The target is the ATP synthase delta subunit of Helicobacter hepaticus.

Target sequence: MFNIISKKYTQALVDSGSNLDETLSILKGLSLALKDKRNADIIASPFLSKTQKEQFLLESVGKVDMKLQNFFRLLAQSDRILLIPYISDELERRLLARKKEYAATLTAKESLDTKTLEKIQDSLAKKLGVKLSIKQRLSEVDGIKLSVEDLGIEVSFSKERFSNDLKHHILKAL

Starting minibinder sequence: SERIRRLKEAALREMYEMMDEIDRMVAEGLSEAEGSRMIIEVSVNMLWIFLSDDEDEIRAYYREARAVLN

Folding the sequences together gives this model.
Amino acid sequence: MFNIISKKYTQALVDSGSNLDETLSILKGLSLALKDKRNADIIASPFLSKTQKEQFLLESVGKVDMKLQNFFRLLAQSDRILLIPYISDELERRLLARKKEYAATLTAKESLDTKTLEKIQDSLAKKLGVKLSIKQRLSEVDGIKLSVEDLGIEVSFSKERFSNDLKHHILKAL
Amino acid sequence: SERIRRLKEAALREMYEMMDEIDRMVAEGLSEAEGSRMIIEVSVNMLWIFLSDDEDEIRAYYREARAVLN
Repeated sequence: MFNIISKKYTQALVDSGSNLDETLSILKGLSLALKDKRNADIIASPFLSKTQKEQFLLESVGKVDMKLQNFFRLLAQSDRILLIPYISDELERRLLARKKEYAATLTAKESLDTKTLEKIQDSLAKKLGVKLSIKQRLSEVDGIKLSVEDLGIEVSFSKERFSNDLKHHILKAL
Repeated sequence: SERIRRLKEAALREMYEMMDEIDRMVAEGLSEAEGSRMIIEVSVNMLWIFLSDDEDEIRAYYREARAVLN
């Protein structure tokens, strides 16, 4: 039930045009602060007005852009400041989904050991600026072939392809 | 840079010659399984050279590939 409400606030935050990476960092800090029982009790207190809770929240976050300030005012006026940890979790899930993990396939005659595969995965991911999940496929190729289908990338270091394509494949890949 | 590109091209060209050398070693008695493993190791170093922008790394990967043949 609170997950549905938190998703609505998260969507409103996404639609606001705020810098979402900075916003997530701020929400994570607030989420940690709200794990402190003293802070949570203040926000839950029936003796503080919504405006007093709003001011407390805004002072805690310091200088943020106007769109994010308005989002915090909305939470406070709806008495939903305690949803911040759930909103933080939902925003993080949405940003990870936006930064899709891509599948990479390494093709060779024999299996490579796990350490070598992880090194290739990490080096390629760093070069491309994405997350990769690498898997092996066995084939009769002499050498290796590496592909990331969703990015349209194919790199081959095999004797059969070298004779025809060295100049073009190497220049295409990166 | 142009210097790095030329170094990569030269290294990769010589590493394809290492594959030919491994094929000759198989023809002269090296097992096919060992030859395949050696070719894969050379190919992995070629991939690392391809991904590098650092001259010292490229030379180190080339030397690692050459050592496979020893």

All structures and outcomes here are computed by comparing predicted interfaces, and none is measured.

Q: Do Leu12Glu and Leu51Ile help or hurt the starting binder? Leu12, in its first helix, only grazes the target's Phe157, while Leu51, in its second, lies against the target's Ser123, Leu124 and Lys127.

A: Neither, in the prediction, so the starting design remains the parent, the best design so far. Glu12 makes no lasting contact, and Ile51 keeps leucine's three partners. A peripheral change paired with a conservative one probably disturbs little.

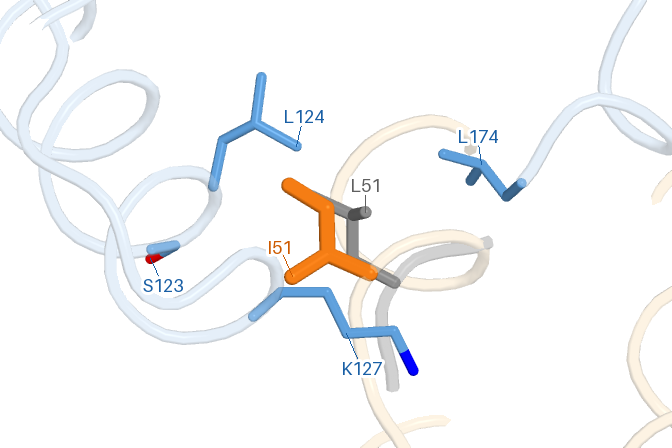
Leu51Ile near Ser123, Leu124 and Lys127, with the old side chain gray, the new one orange and target residues blue. Each close-up shows one of several predicted models, with close polar atoms joined by dashes; some don't hold up in repeat predictions, and the text doesn't count them.

Q: How is the predicted thermodynamic favourability of binding affected by Met15Tyr with Phe50Tyr? Met15, in the first helix, has no stable partner, and Phe50, in the second, touches the target's Val155, Phe157 and Ile170.

A: It goes up, and this variant becomes the parent. Tyr15 rests against the target's Phe157 and Ser158 and hydrogen bonds to their backbone, while Tyr50 keeps the old contacts. Tyr15's ring and hydroxyl offer a plausible explanation, though neither change is tested alone.

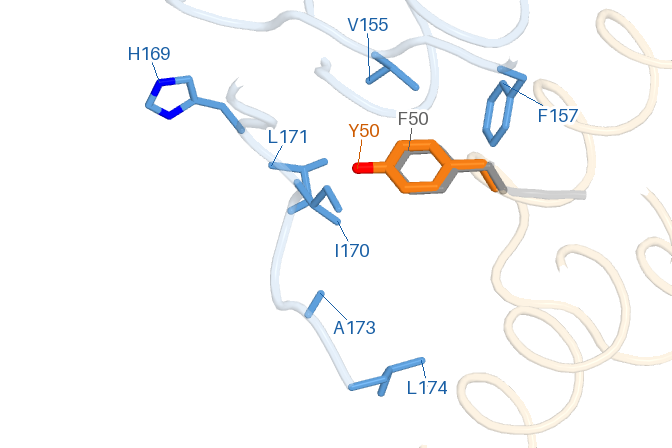
Phe50Tyr near the target's Val155, Phe157 and Ile170.

Q: Would Asp23Trp strengthen the modelled grip on the target? Asp23, in the binder's first helix, forms a salt bridge with the target's Lys159.

A: No, it weakens the predicted grip. Trp23 touches both Asp142 and Lys159 on the target, but the salt bridge is gone. Beside these charged loop residues, a matching charge seems worth more than extra surface.

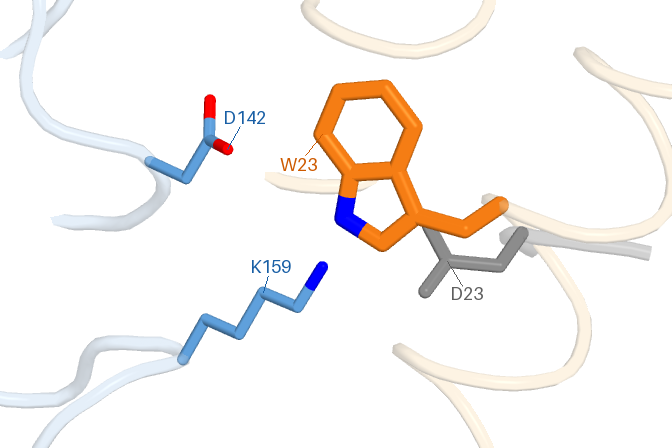
Asp23Trp near the target's Asp142 and Lys159.

Q: Does Leu47Trp help or hurt? Leu47, in the binder's second helix, nestles among the target's Ile120, Ile144, Leu146 and Phe157.

A: It hurts predicted binding severely. The binder can no longer be placed on the target with confidence. A hydrophobic pocket that suits leucine probably has no room for tryptophan's double ring.

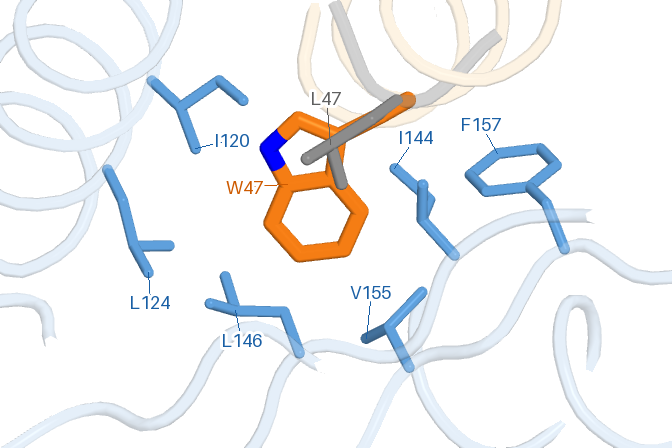
Leu47Trp near the target's Ile120, Ile144, Leu146 and Phe157.

Q: What does Ile39His do to the computed favourability of binding? In the parent, Ile39 of the second helix leans on the target's Lys159.

A: It goes down. His39 finds no lasting partner. Isoleucine can lie along the hydrocarbon stem of a lysine, a role the more polar histidine apparently fills poorly.

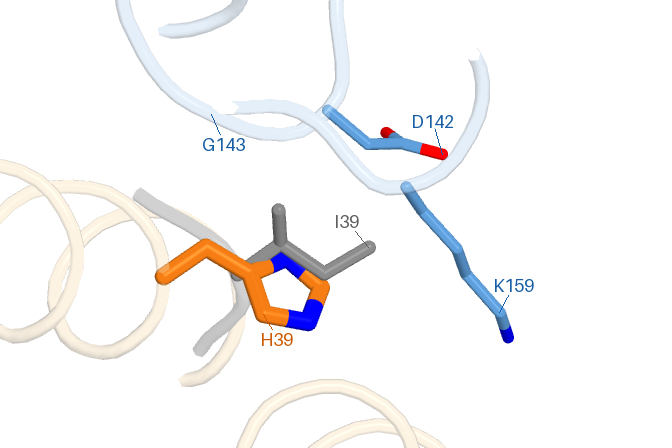
Ile39His near the target's Asp142, Gly143 and Lys159.

Q: Would Tyr15Trp with Leu51Ala tighten the binder's hold? Tyr15 touches and hydrogen bonds to the target's Phe157 and Ser158, and Leu51 now meets Ser123 and Leu124.

A: No, the predicted hold is far weaker, and no reliable bound arrangement emerges. Tryptophan adds bulk and lacks tyrosine's hydroxyl, while alanine removes most of a packing side chain. Either or both could be responsible.

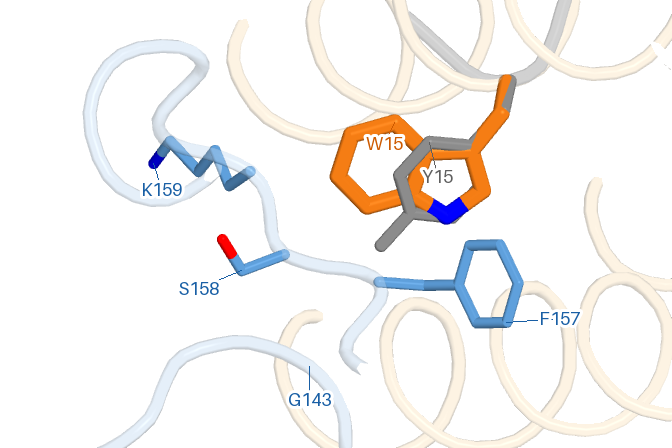
Tyr15Trp, laid onto the parent's pose, near the target's Phe157, Ser158 and Lys159.

Q: Does Tyr16Asp help or hurt? Tyr16, in the binder's first helix, lies against the target's Arg161 and hydrogen bonds to Asn164.

A: It hurts predicted binding. Asp16 forms a salt bridge with the target's Lys167 but gives up both earlier contacts. An exposed charge pair probably cannot repay the loss of a broad ring and its hydrogen bond.

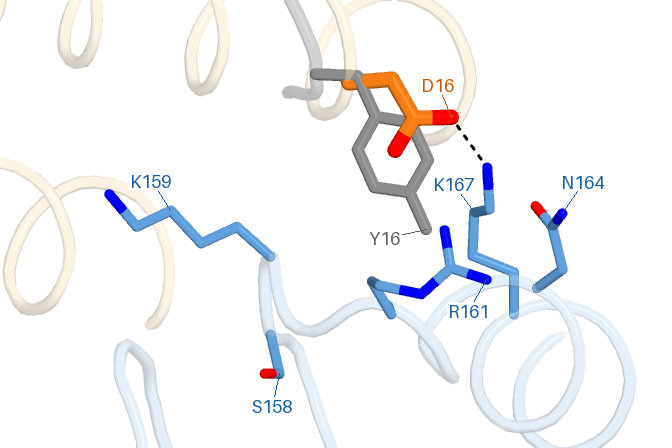
Tyr16Asp near the target's Arg161, Asn164 and Lys167.

Q: How is the modelled favourability of binding affected by Trp48Leu? Trp48, in the binder's second helix, covers Thr116, Lys119 and Ile120 on a target helix.

A: It goes up, and the change is carried forward. Leu48 keeps Lys119 and Ile120, and the binder's Val44 takes over the contact with Thr116. The smaller side chain may let the two helices settle together more comfortably.

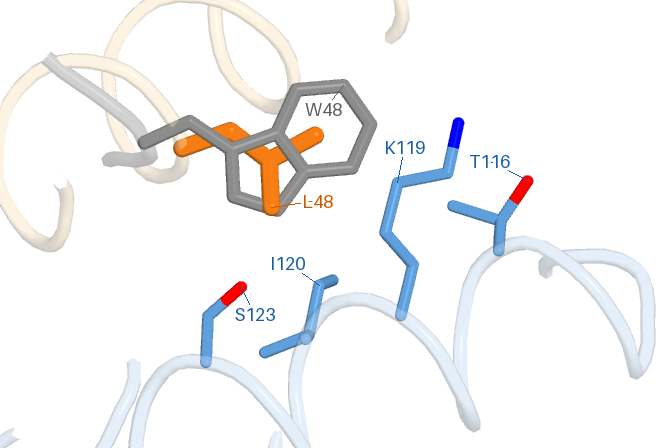
Trp48Leu near the target's Thr116, Lys119 and Ile120.

Q: Would Leu51Phe strengthen the grip? The binder's Leu51 sits against Ser123 and Leu124, further along that same target helix.

A: No, the predicted grip weakens. Phe51 keeps both partners and also reaches the target's Lys127 and Leu146, so the contacts alone do not explain the loss. The rigid ring may fit awkwardly despite touching more.

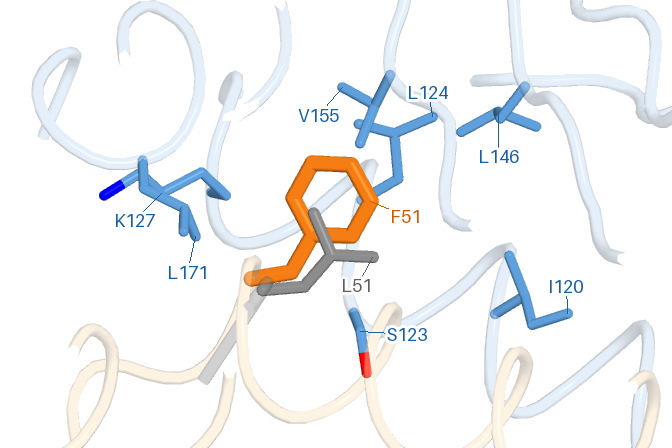
Leu51Phe near the target's Ser123, Leu124, Lys127 and Leu146.

Q: Do Ile40Thr and Met46Leu, both in the binder's second helix, help or hurt? Ile40 touches the target's Glu110, and Met46 touches Phe157.

A: Neither, as predicted binding stays about level, and the parent stands. Both new residues keep their partners, and the binder's Ser36 gains a hydrogen bond to Glu110. However, Leu47 loses the target's Ile144 and Tyr50 loses Val155, so gains and losses may cancel.

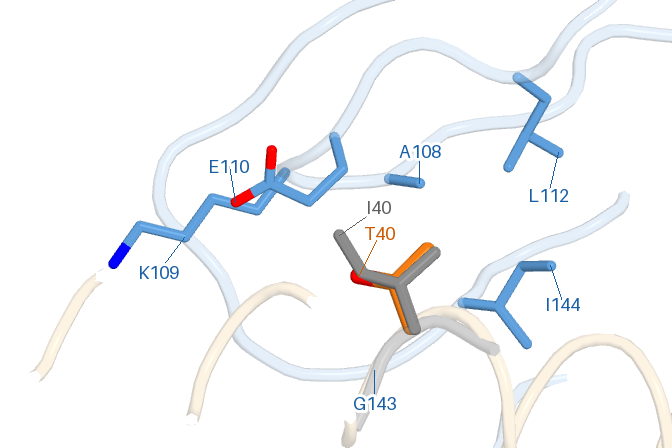
Ile40Thr near the target's Ala108, Glu110 and Leu112.

Q: How does the computed favourability of binding respond to Asp23Ala with Leu47Ile? Asp23 pairs with the target's Lys159, and Leu47 occupies the hydrophobic pocket.

A: It goes down. Ala23 has no lasting contact, Ile47 misses the target's Ile120 while keeping the rest of the pocket, and Tyr15 loses its hydrogen bond to Phe157. The missing salt bridge echoes Asp23Trp, but isoleucine's different branching could also contribute.

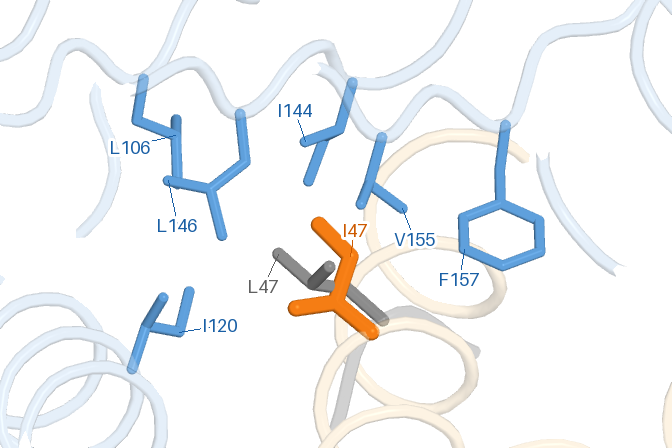
Leu47Ile near the target's Ile120, Ile144, Leu146 and Phe157.

Q: Would Met19Arg, together with Ile40Thr and Met46Leu, strengthen the hold? Met19, in the binder's first helix, rests on the target's Lys159, while Ile40 and Met46 touch Glu110 and Phe157.

A: Yes, it strengthens predicted binding, and all three changes enter the parent. Arg19 still touches Lys159 and adds a salt bridge to the target's Asp142. Thr40 and Leu46 keep their partners and Ser36 again bonds to Glu110, though Tyr15's hydrogen bond to Ser158 is lost. Since the other two changes are neutral as a pair on the same parent, Arg19 probably supplies the gain.

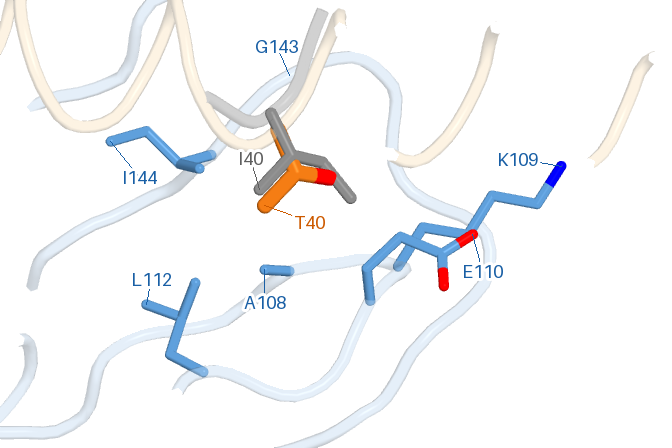
Ile40Thr near the target's Glu110, Leu112 and Ile144.

Q: Does Leu12Tyr help or hurt? In the current parent, Leu12 sits against the target's Phe157.

A: It hurts the modelled binding. Tyr12 leaves Phe157 to touch the target's His168 and hydrogen bond to Asp165, and the binder's Ser43 loses Gly143. The larger residue may shift the binder, although the earlier tolerance of glutamate suggests leucine itself is not essential.

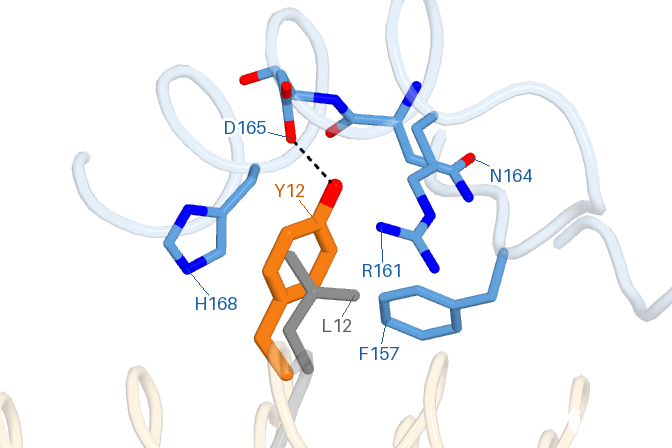
Leu12Tyr near the target's Phe157, Asp165 and His168.

Q: How is the predicted favourability of binding affected by Glu21Arg with Glu41Lys? These glutamates, in the binder's first and second helices, have no regular contact with the target.

A: It is essentially unaffected, and the parent is kept. Neither new residue engages the target, which probably explains why two charge reversals matter so little.

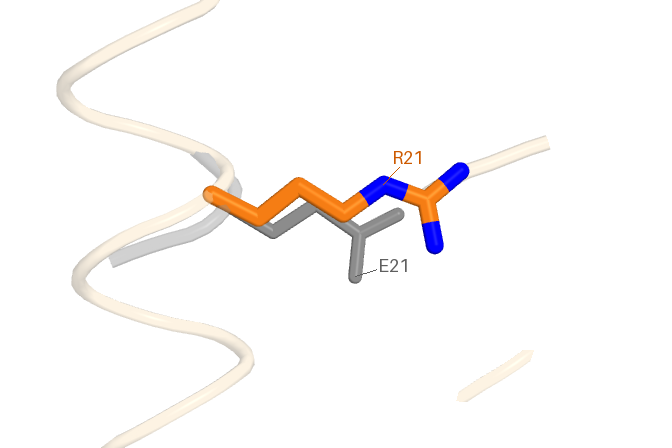
Glu21Arg, with no target residue close enough to be drawn.

Q: Would Leu51His improve the grip? The binder's Leu51 still lies against the target's Ser123 and Leu124.

A: No, the predicted grip is much weaker. His51 touches Leu124 and Lys127 but loses Ser123. Further away, the binder's Tyr16 loses Arg161 and Asn164, and Ser43 loses Gly143. A polar ring at this largely hydrophobic spot may unseat the binder more widely.

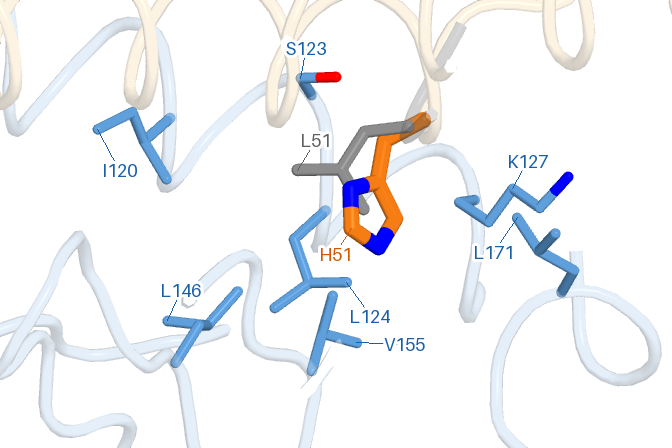
Leu51His near the target's Ser123, Leu124 and Lys127.

Q: Does Tyr15Gln help or hurt? In this parent, Tyr15 lies across the target's Phe157 and Ser158 without its earlier hydrogen bonds.

A: It hurts predicted binding. Gln15 only brushes Phe157. Glutamine can form hydrogen bonds but lacks a broad ring, which suggests that tyrosine's packing matters in its own right.

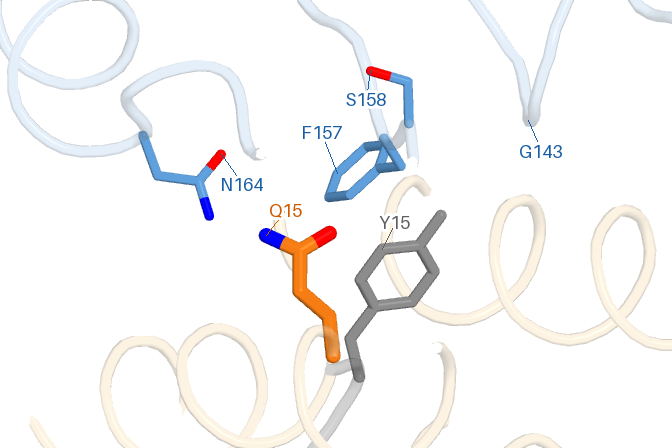
Tyr15Gln near the target's Phe157 and Ser158.

Q: What happens to the computed favourability of binding with Tyr15His and Leu51Phe? Tyr15 covers the target's Phe157 and Ser158, and Leu51 meets Ser123 and Leu124.

A: It goes down. His15 scarcely reaches Phe157, and the binder's Tyr16 moves from Arg161 and Asn164 onto Phe157 and Ser158. Phe51 adds contacts with the target's Leu146 and Leu174. Leu51Phe is unfavourable alone on an earlier parent, so histidine's share of the loss is uncertain.

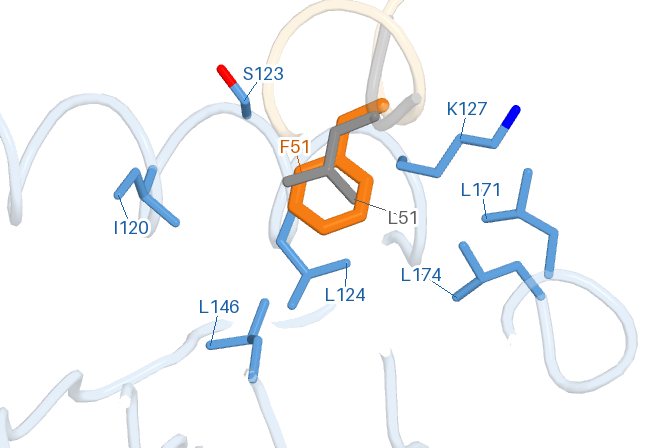
Leu51Phe near the target's Ser123, Leu124, Leu146 and Leu174.

The best design overall carries Met15Tyr, Met19Arg, Ile40Thr, Met46Leu, Trp48Leu and Phe50Tyr. Its interface is modelled with confidence, and its predicted binding is far better than the starting design's.

Final sequence: SERIRRLKEAALREYYEMRDEIDRMVAEGLSEAEGSRMITEVSVNLLLIYLSDDEDEIRAYYREARAVLN

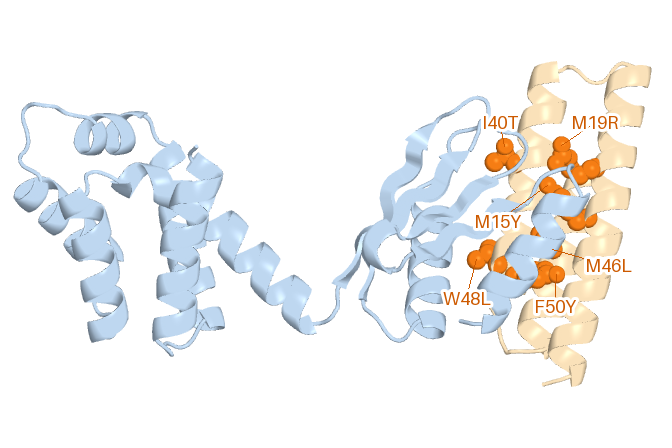
The final complex, with the target pale blue, the binder pale orange and side chains that differ from the start shown as orange spheres.

For this target, the predictions favor medium-sized aliphatic side chains on the binder's second helix: Leu47 in the pocket formed by Ile120, Ile144, Leu146 and Phe157, with Leu48 and Leu51 against the target helix running from Lys119 to Leu124. They favor tyrosine at binder positions 15 and 16, covering the target's Phe157, Ser158 and Arg161 and bonding to Asn164. Tyr50 also touches Phe157 and bonds to the target's His168 in the final model, though its separate value is untested.

Around this core, the predictions favor matched charges, with the binder's Arg19 facing Asp142 and Asp23 facing Lys159, and nonpolar Ile39 over histidine. They argue against tryptophan at binder positions 47 and 48, phenylalanine or histidine at 51, tyrosine at 12, and giving up the rings at 15 and 16 or the charge at 23. Throughout, a side chain's fit appears to matter more than how much of the target it touches.